Nanobody design against Sphingobacterium FlgJ

A lysine on a helix of FlgJ, the flagellum-specific peptidoglycan hydrolase of Sphingobacterium, lay within reach of all three CDR loops of the starting nanobody. Every structure and binding effect described here was computed rather than measured, and may be mistaken.

Target sequence: MNFKTLKNYVAVLILIVSSYATASAQSNQFYIDKYSPVAQEMMQEHGVPASVILAIAMHESAHGNSKIAKNLNNHFGIKGKNNSKVINSAYKGYKSVLDSYNDFISLVKRKKTTTPLFEENRGQNYKAWVGALAKAGYSRTKDWSAKVIKTIEMYDLDSFDKNPTTISRKLTASK

Starting nanobody: QVQLQESGGGLVQPGGSLRLSCAASGTGANLDAAGWYRQAPGKERELVASILERDYTLYAESVEGRFTISRDNVKNTLYLQMNSLKPEDTAMYYCRDPDSGSWGQGTQVTVSS

Folding the sequences together gives this model.
């Protein structure tokens, strides 16, 4: 193998690695594009920052690709009953992914550590919200809050908190 | 690979109406989740309307009540009905399939007196 051939092989490897990293970042961006309007609407309605909603959903569901996300429509890792015949899980099952988003908001509202934030930090200060959920025991993992905050920073998710397009939900009659 | 093609743009007077279409084609193409975006000159692309599973629809406040997003799953086509158009609605309009990451090439809407 001559030196010129080795240089070409290394250049090809660098291009492959760069393309793989770009494709992974695009997969996360696809999740954000899909659900950021939902997260912004829920922030406007309920006060939880859109960045917090999105980052926890992305972390707990592997950007919608985890087994519990695919089989139970559970993007937030909330435990509960399910009727799945595909997986054996302690995680709650939902009729739709958006039902899991609503249940997450309800969970956050039930925590005493978040009560002051609903009064004084509506749609802002994502570190305080993540910290309050960590203190409430949302995850047993020691680095959970750091990973969620890293996701917010990596994808600039707090931009959805600061300069949101104001979004209105229009309910469609079911059936 | 999913391919998206917008149509239906044009020049219209304030108060007028347009109906945009976005045809989805290619292997695995569907519009279970889809949206319309727009970009005016010198501005960032912004969400106009989104439709998700079970016809969950979301609208930018600036267009709510005037625009209606819908889809036809038989034709694999996304629609945007735009009524009561204003000069500030002038933009290039794009459809988006977030599940595939595809964008259309865009269709121009110009609202001018």

Numbering runs sequentially along each chain and follows no antibody scheme. The lysine, target K34, met binder A33, L52 and P98 and formed a salt bridge with binder D99. CDR2 also covered a nonpolar patch comprising target P37, V38 and L98, and made backbone hydrogen bonds with the target's C-terminal tail. Each mutant was built on and compared with the current lead, initially the starting nanobody.

Mutant 1. The predicted consequence of Y56I was greatly weakened binding. In CDR2, Y56 had rested against target L98 and R169, between the nonpolar patch and the tail. The mutant could not be placed reliably, so its contacts were unknown. Isoleucine is hydrophobic but shorter and branched near the backbone, and probably could not span that gap as the flat ring had.

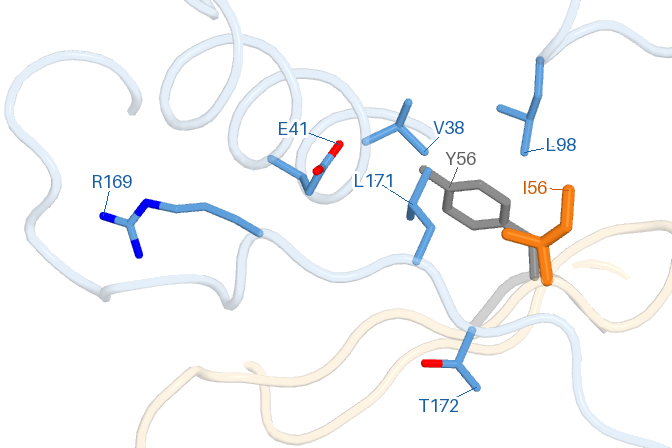
Y56I near target L98 and R169, with the old side chain in gray, the new one in orange and target residues in blue. Each close-up shows one of several predicted models, with close polar atoms joined by dashes; the text follows the consensus of the predictions, so the two can differ.

Mutant 2. The Y56V/T57F mutant was judged to bind far worse than the current lead in the prediction. Besides removing the Y56 ring, it replaced CDR2 residue T57, which had hydrogen-bonded to the backbone of target K170 through both main chain and side chain. Phenylalanine has no hydroxyl for the latter bond. No dependable pose emerged, and the two effects could not be separated, although the first mutant suggested that losing the ring might have been enough.

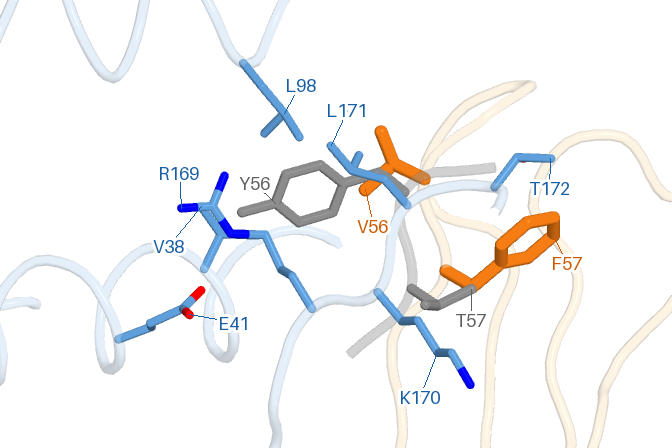
Y56V/T57F with target L98, R169, K170 and neighboring residues.

Mutant 3. D55L showed essentially unchanged predicted binding. This CDR2 position gave up a backbone hydrogen bond to target T172, and the leucine lay against target S174 instead. Elsewhere, binder E53 gained a hydrogen bond to target S96, and binder R96 made closer contact with target D33. The gains may have offset the loss, and the position seemed not to need a charge. The starting nanobody remained the current lead.

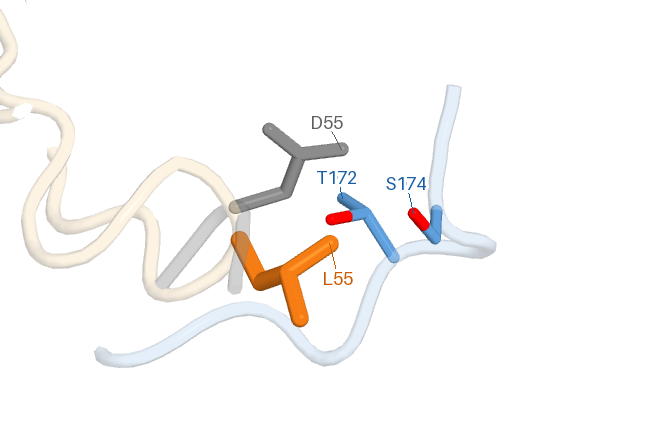
D55L beside target T172 and S174.

Mutant 4. It seemed that T57D left predicted affinity lower. The main-chain bond to target K170 survived, but the side chain bonded to target T172 instead of the K170 backbone, while binder Y56 gained contact with target V38. Threonine can both donate and accept hydrogen bonds, whereas charged aspartate only accepts them and is costlier to remove from water. That may have made the exchange a poor one.

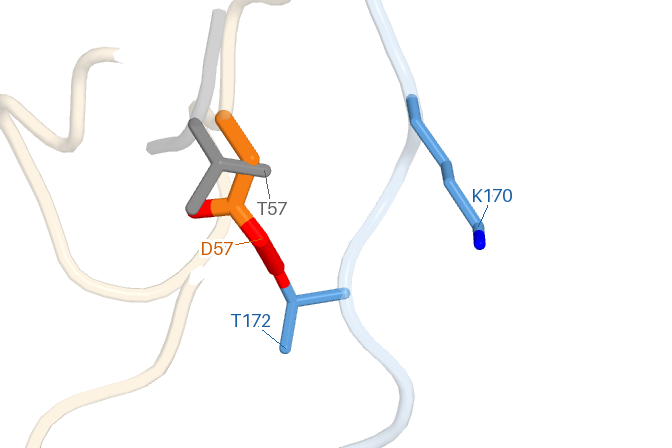
T57D beside target K170 and T172.

Mutant 5. With D99L, modelled binding appeared sharply diminished. The CDR3 aspartate had formed the salt bridge with target K34, and the mutant yielded no trustworthy pose. Leucine offers nothing to a lysine's charged tip, so the lost pairing was a likely cause, perhaps compounded by the extra bulk.

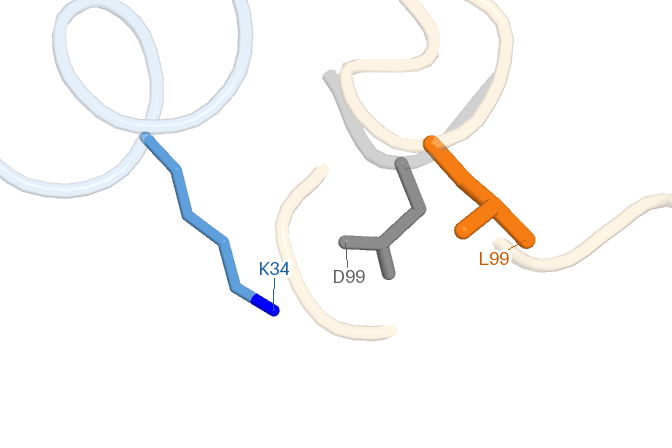
D99L laid onto the earlier design's pose, beside target K34.

Mutant 6. Given R96H, predicted binding rose. At the base of CDR3, the arginine's salt bridge with target D33 became a hydrogen bond from histidine. The contacts alone did not explain the gain. Possibly a compact, largely neutral ring was easier to accommodate than a long cation close to target K34. R96H was carried forward in the current lead.

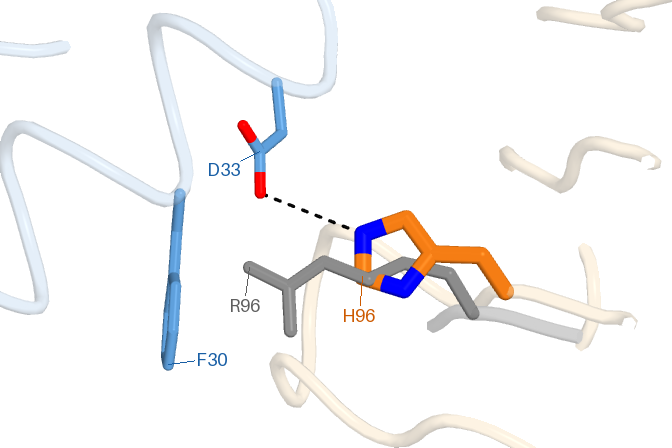
R96H beside target F30 and D33.

Mutant 7. R54S weakened binding in the prediction. In the current lead, this CDR2 arginine lay against target S96 and formed a salt bridge with the target's own D99. Serine only grazed target L98. Binder E53 also lost its hydrogen bond to the backbone of target V97 and paired with target K34 instead. The arginine's reach and charge may have held this part of the loop in position.

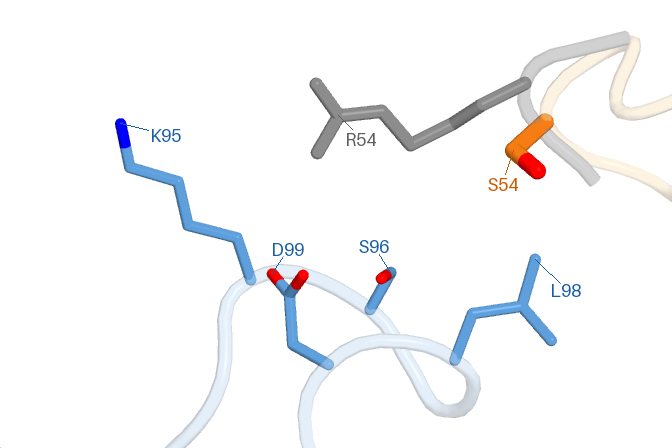
R54S among target K95, S96, L98 and D99.

Mutant 8. Y59W was judged the better binder by the computation. In the current lead, Y59 at the end of CDR2 had only brushed target K170. Tryptophan lay along target S168, R169 and K170 and restored a main-chain hydrogen bond with S168 that the starting design had made. Binder E64 gained a hydrogen bond to S168, while binder H96 lost its bond to target D33. The broader ring probably gave the extended tail a better surface to settle on. The current lead became Y59W/R96H.

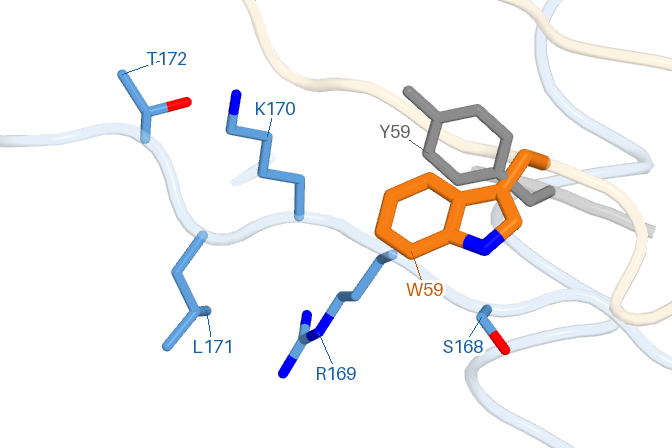
Y59W alongside the target segment from S168 to T172.

Mutant 9. P98L showed reduced binding in the model. The CDR3 proline had touched both target D33 and K34, whereas leucine kept only K34. The larger hydrophobe therefore bought no wider coverage of the helix, and losing proline's rigidity may also have loosened the backbone next to binder D99.

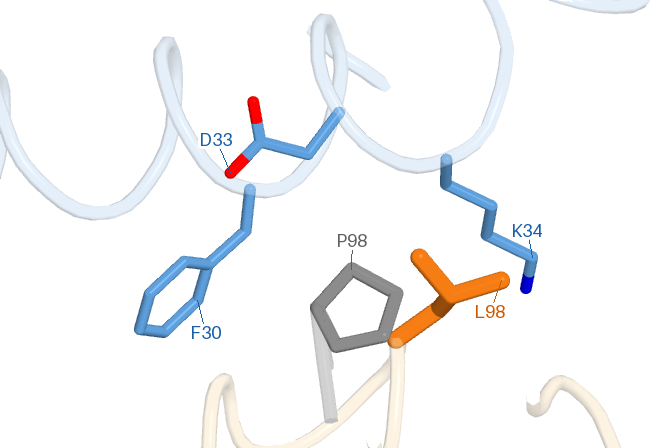
P98L facing target F30, D33 and K34.

Mutant 10. D99E apparently left computed affinity lower. Glutamate kept the salt bridge with target K34, so the contacts offered no direct explanation. Its extra methylene may have worsened the geometry, or added flexibility that had to be given up on binding.

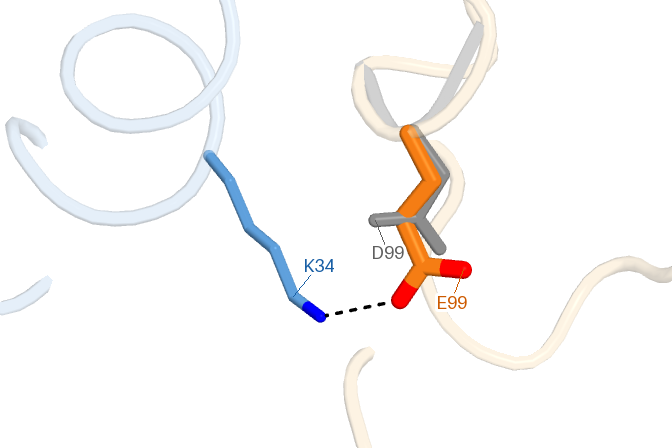
D99E beside target K34.

Mutant 11. In the presence of D99Q, predicted binding appeared greatly diminished. The salt bridge with target K34 disappeared, and glutamine made only glancing contact with target F30 and K34. It is about the size of glutamate but neutral, so its larger penalty suggested that charge mattered here and polarity alone could not replace it.

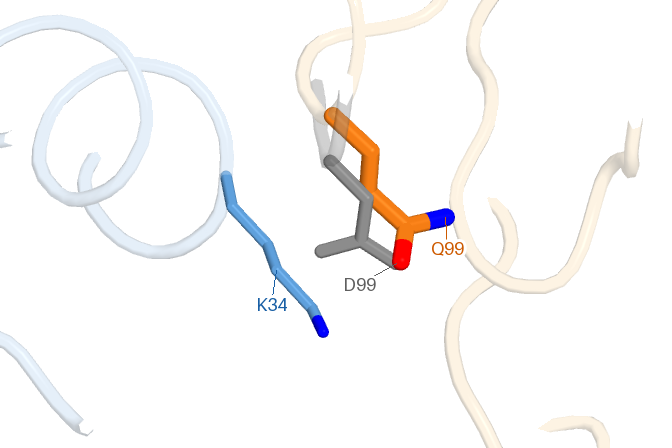
D99Q beside target K34.

Mutant 12. Given D99A, predicted binding dropped, though less steeply than with glutamine. Alanine lost the salt bridge with target K34 and only skimmed target F30. One reading fitted all the substitutions at this position: losing the charge (alanine) and enlarging the side chain (glutamate) each carried a cost, and doing both (leucine, glutamine) cost most. Aspartate stayed in the current lead.

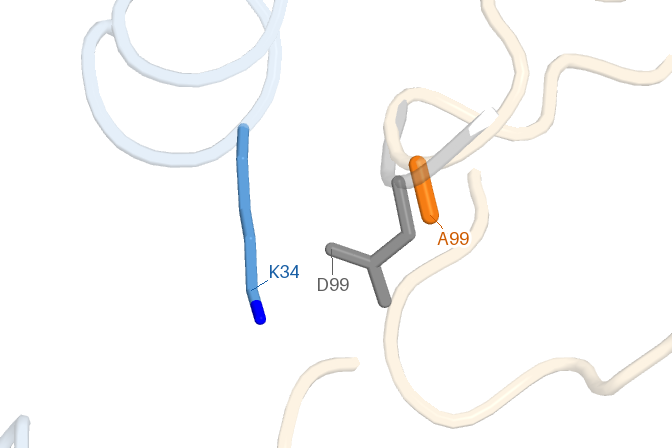
D99A beside target K34.

Mutant 13. The modelled consequence of E53W was much weaker binding. This CDR2 glutamate had hydrogen-bonded to the backbone of target V97, at the start of a helix, where exposed amide groups suit an acidic side chain. The mutant had no credible placement on the target. Tryptophan could not have accepted such a bond and may also have been too bulky.

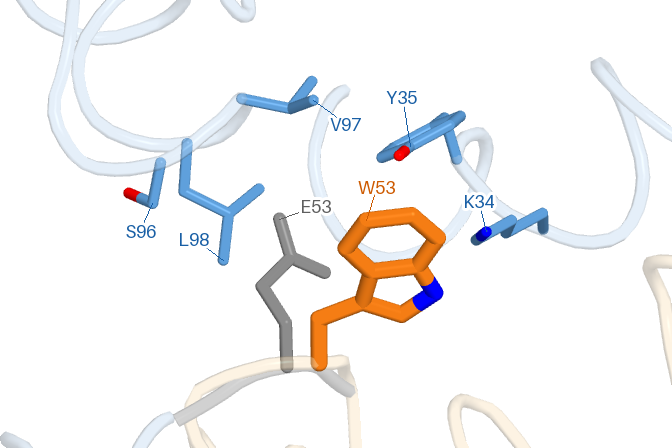
E53W laid onto the earlier design's pose, near target S96, V97 and L98.

Mutant 14. A33E was predicted to bind far worse than the current lead. The CDR1 alanine had sat against target K34, and glutamate formed a salt bridge with it. Binder Y37 and E53 gained hydrogen bonds to the target's D33 backbone and S96, respectively. However, binder L58 lost contact with target V38 and E41, and binder E64 lost its bond to target S168. The larger, charged side chain probably nudged the nanobody off the nonpolar patch, at a cost the new polar contacts could not repay.

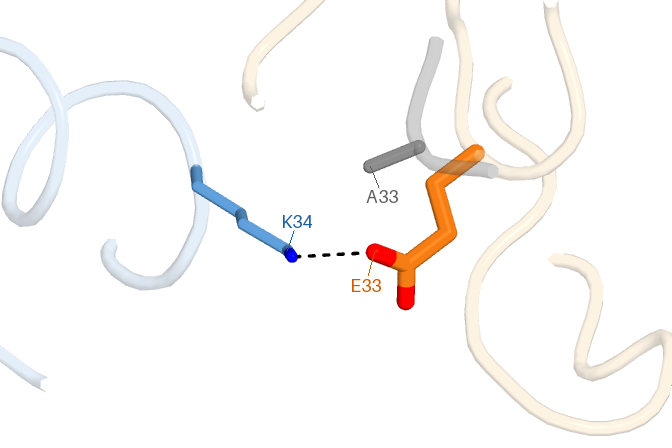
A33E beside target K34.

Mutant 15. L58R/S100N showed severely reduced predicted binding. In CDR2, L58 had nestled among target P37, V38, E41, I167 and R169, whereas S100 in CDR3 had made only marginal contact with target F30. The mutant's pose was too uncertain to read. Placing a charge in largely nonpolar surroundings near target R169 was the likelier cause, even with E41 available, but neither substitution was tested alone.

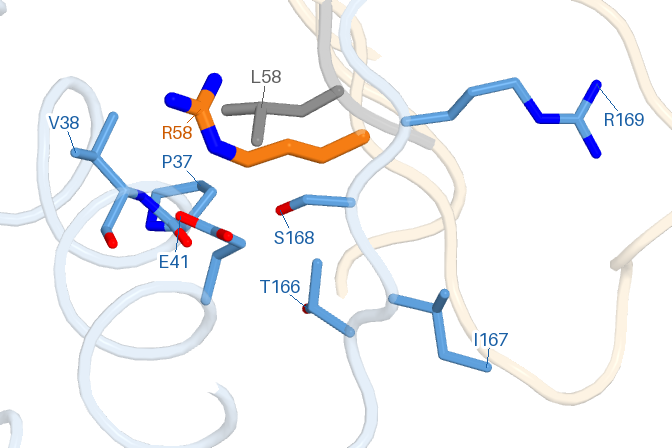
L58R among target P37, V38, E41, I167 and R169.

Mutant 16. It seemed that L52Y/D55N left predicted affinity higher. In CDR2, L52 had touched target K34 and L98. Tyrosine kept both, added target Y35 and V38, and hydrogen-bonded to the K34 backbone. Position 55 stayed peripheral, trading a faint contact with target T172 for one with S174. The pose also shifted: binder L47, R54 and Y56 gained target L171, K95 and A173, respectively, while binder Y56, T57 and L58 lost their contacts with target R169, K170 and I167. A ring that covered the patch while satisfying a backbone group was a plausible source of the gain, but it could not be separated from D55N or the shift. Both substitutions were carried forward.

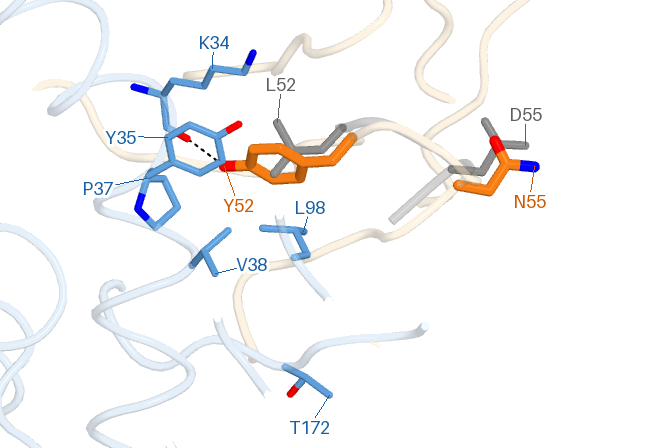
L52Y/D55N with target K34, Y35, V38, L98 and T172.

The best design overall was L52Y/D55N/Y59W/R96H, which was predicted to bind far better than the starting nanobody and had a confidently modelled interface.

Final nanobody: QVQLQESGGGLVQPGGSLRLSCAASGTGANLDAAGWYRQAPGKERELVASIYERNYTLWAESVEGRFTISRDNVKNTLYLQMNSLKPEDTAMYYCHDPDSGSWGQGTQVTVSS

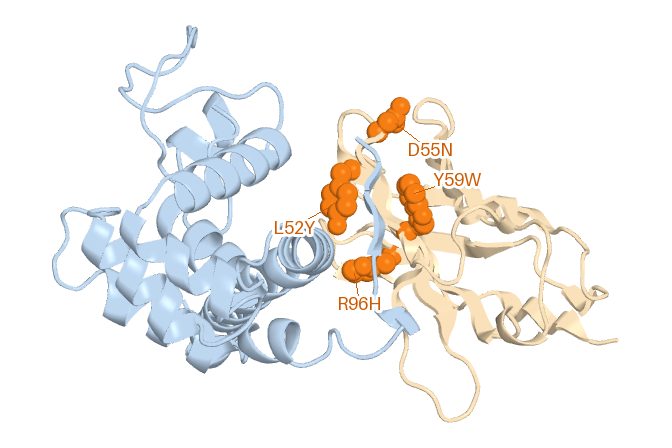
The final complex, with the target in pale blue, the binder in pale orange and the side chains that differ from the start as orange spheres.

Around target K34, the predictions favored a small side chain at binder position 33, proline at 98 and aspartate at 99. Histidine was preferred to arginine at 96, although it made no contact in the final model. Over the patch formed by target P37, V38 and L98, they favored an aromatic ring at binder position 56 and, on the evidence of double mutants, tyrosine at 52 and leucine at 58. Beside target K95 to V97, they preferred binder E53 as a hydrogen-bond acceptor and the long, basic R54. Position 55 appeared tolerant.

Along the target's tail, the predictions favored threonine at binder position 57 and tryptophan at 59. These two and binder E61 ended up pairing through their main chains with target S174, T172 and K170, respectively, four residues further along than at the start, so the exact register was less certain than the pairing itself. The changes to avoid were removing the Y56 ring, adding bulk at 53, placing an acid at 33 or 57, shortening R54, and disturbing P98 or D99. A new or retained salt bridge with target K34 did not by itself ensure better predicted binding.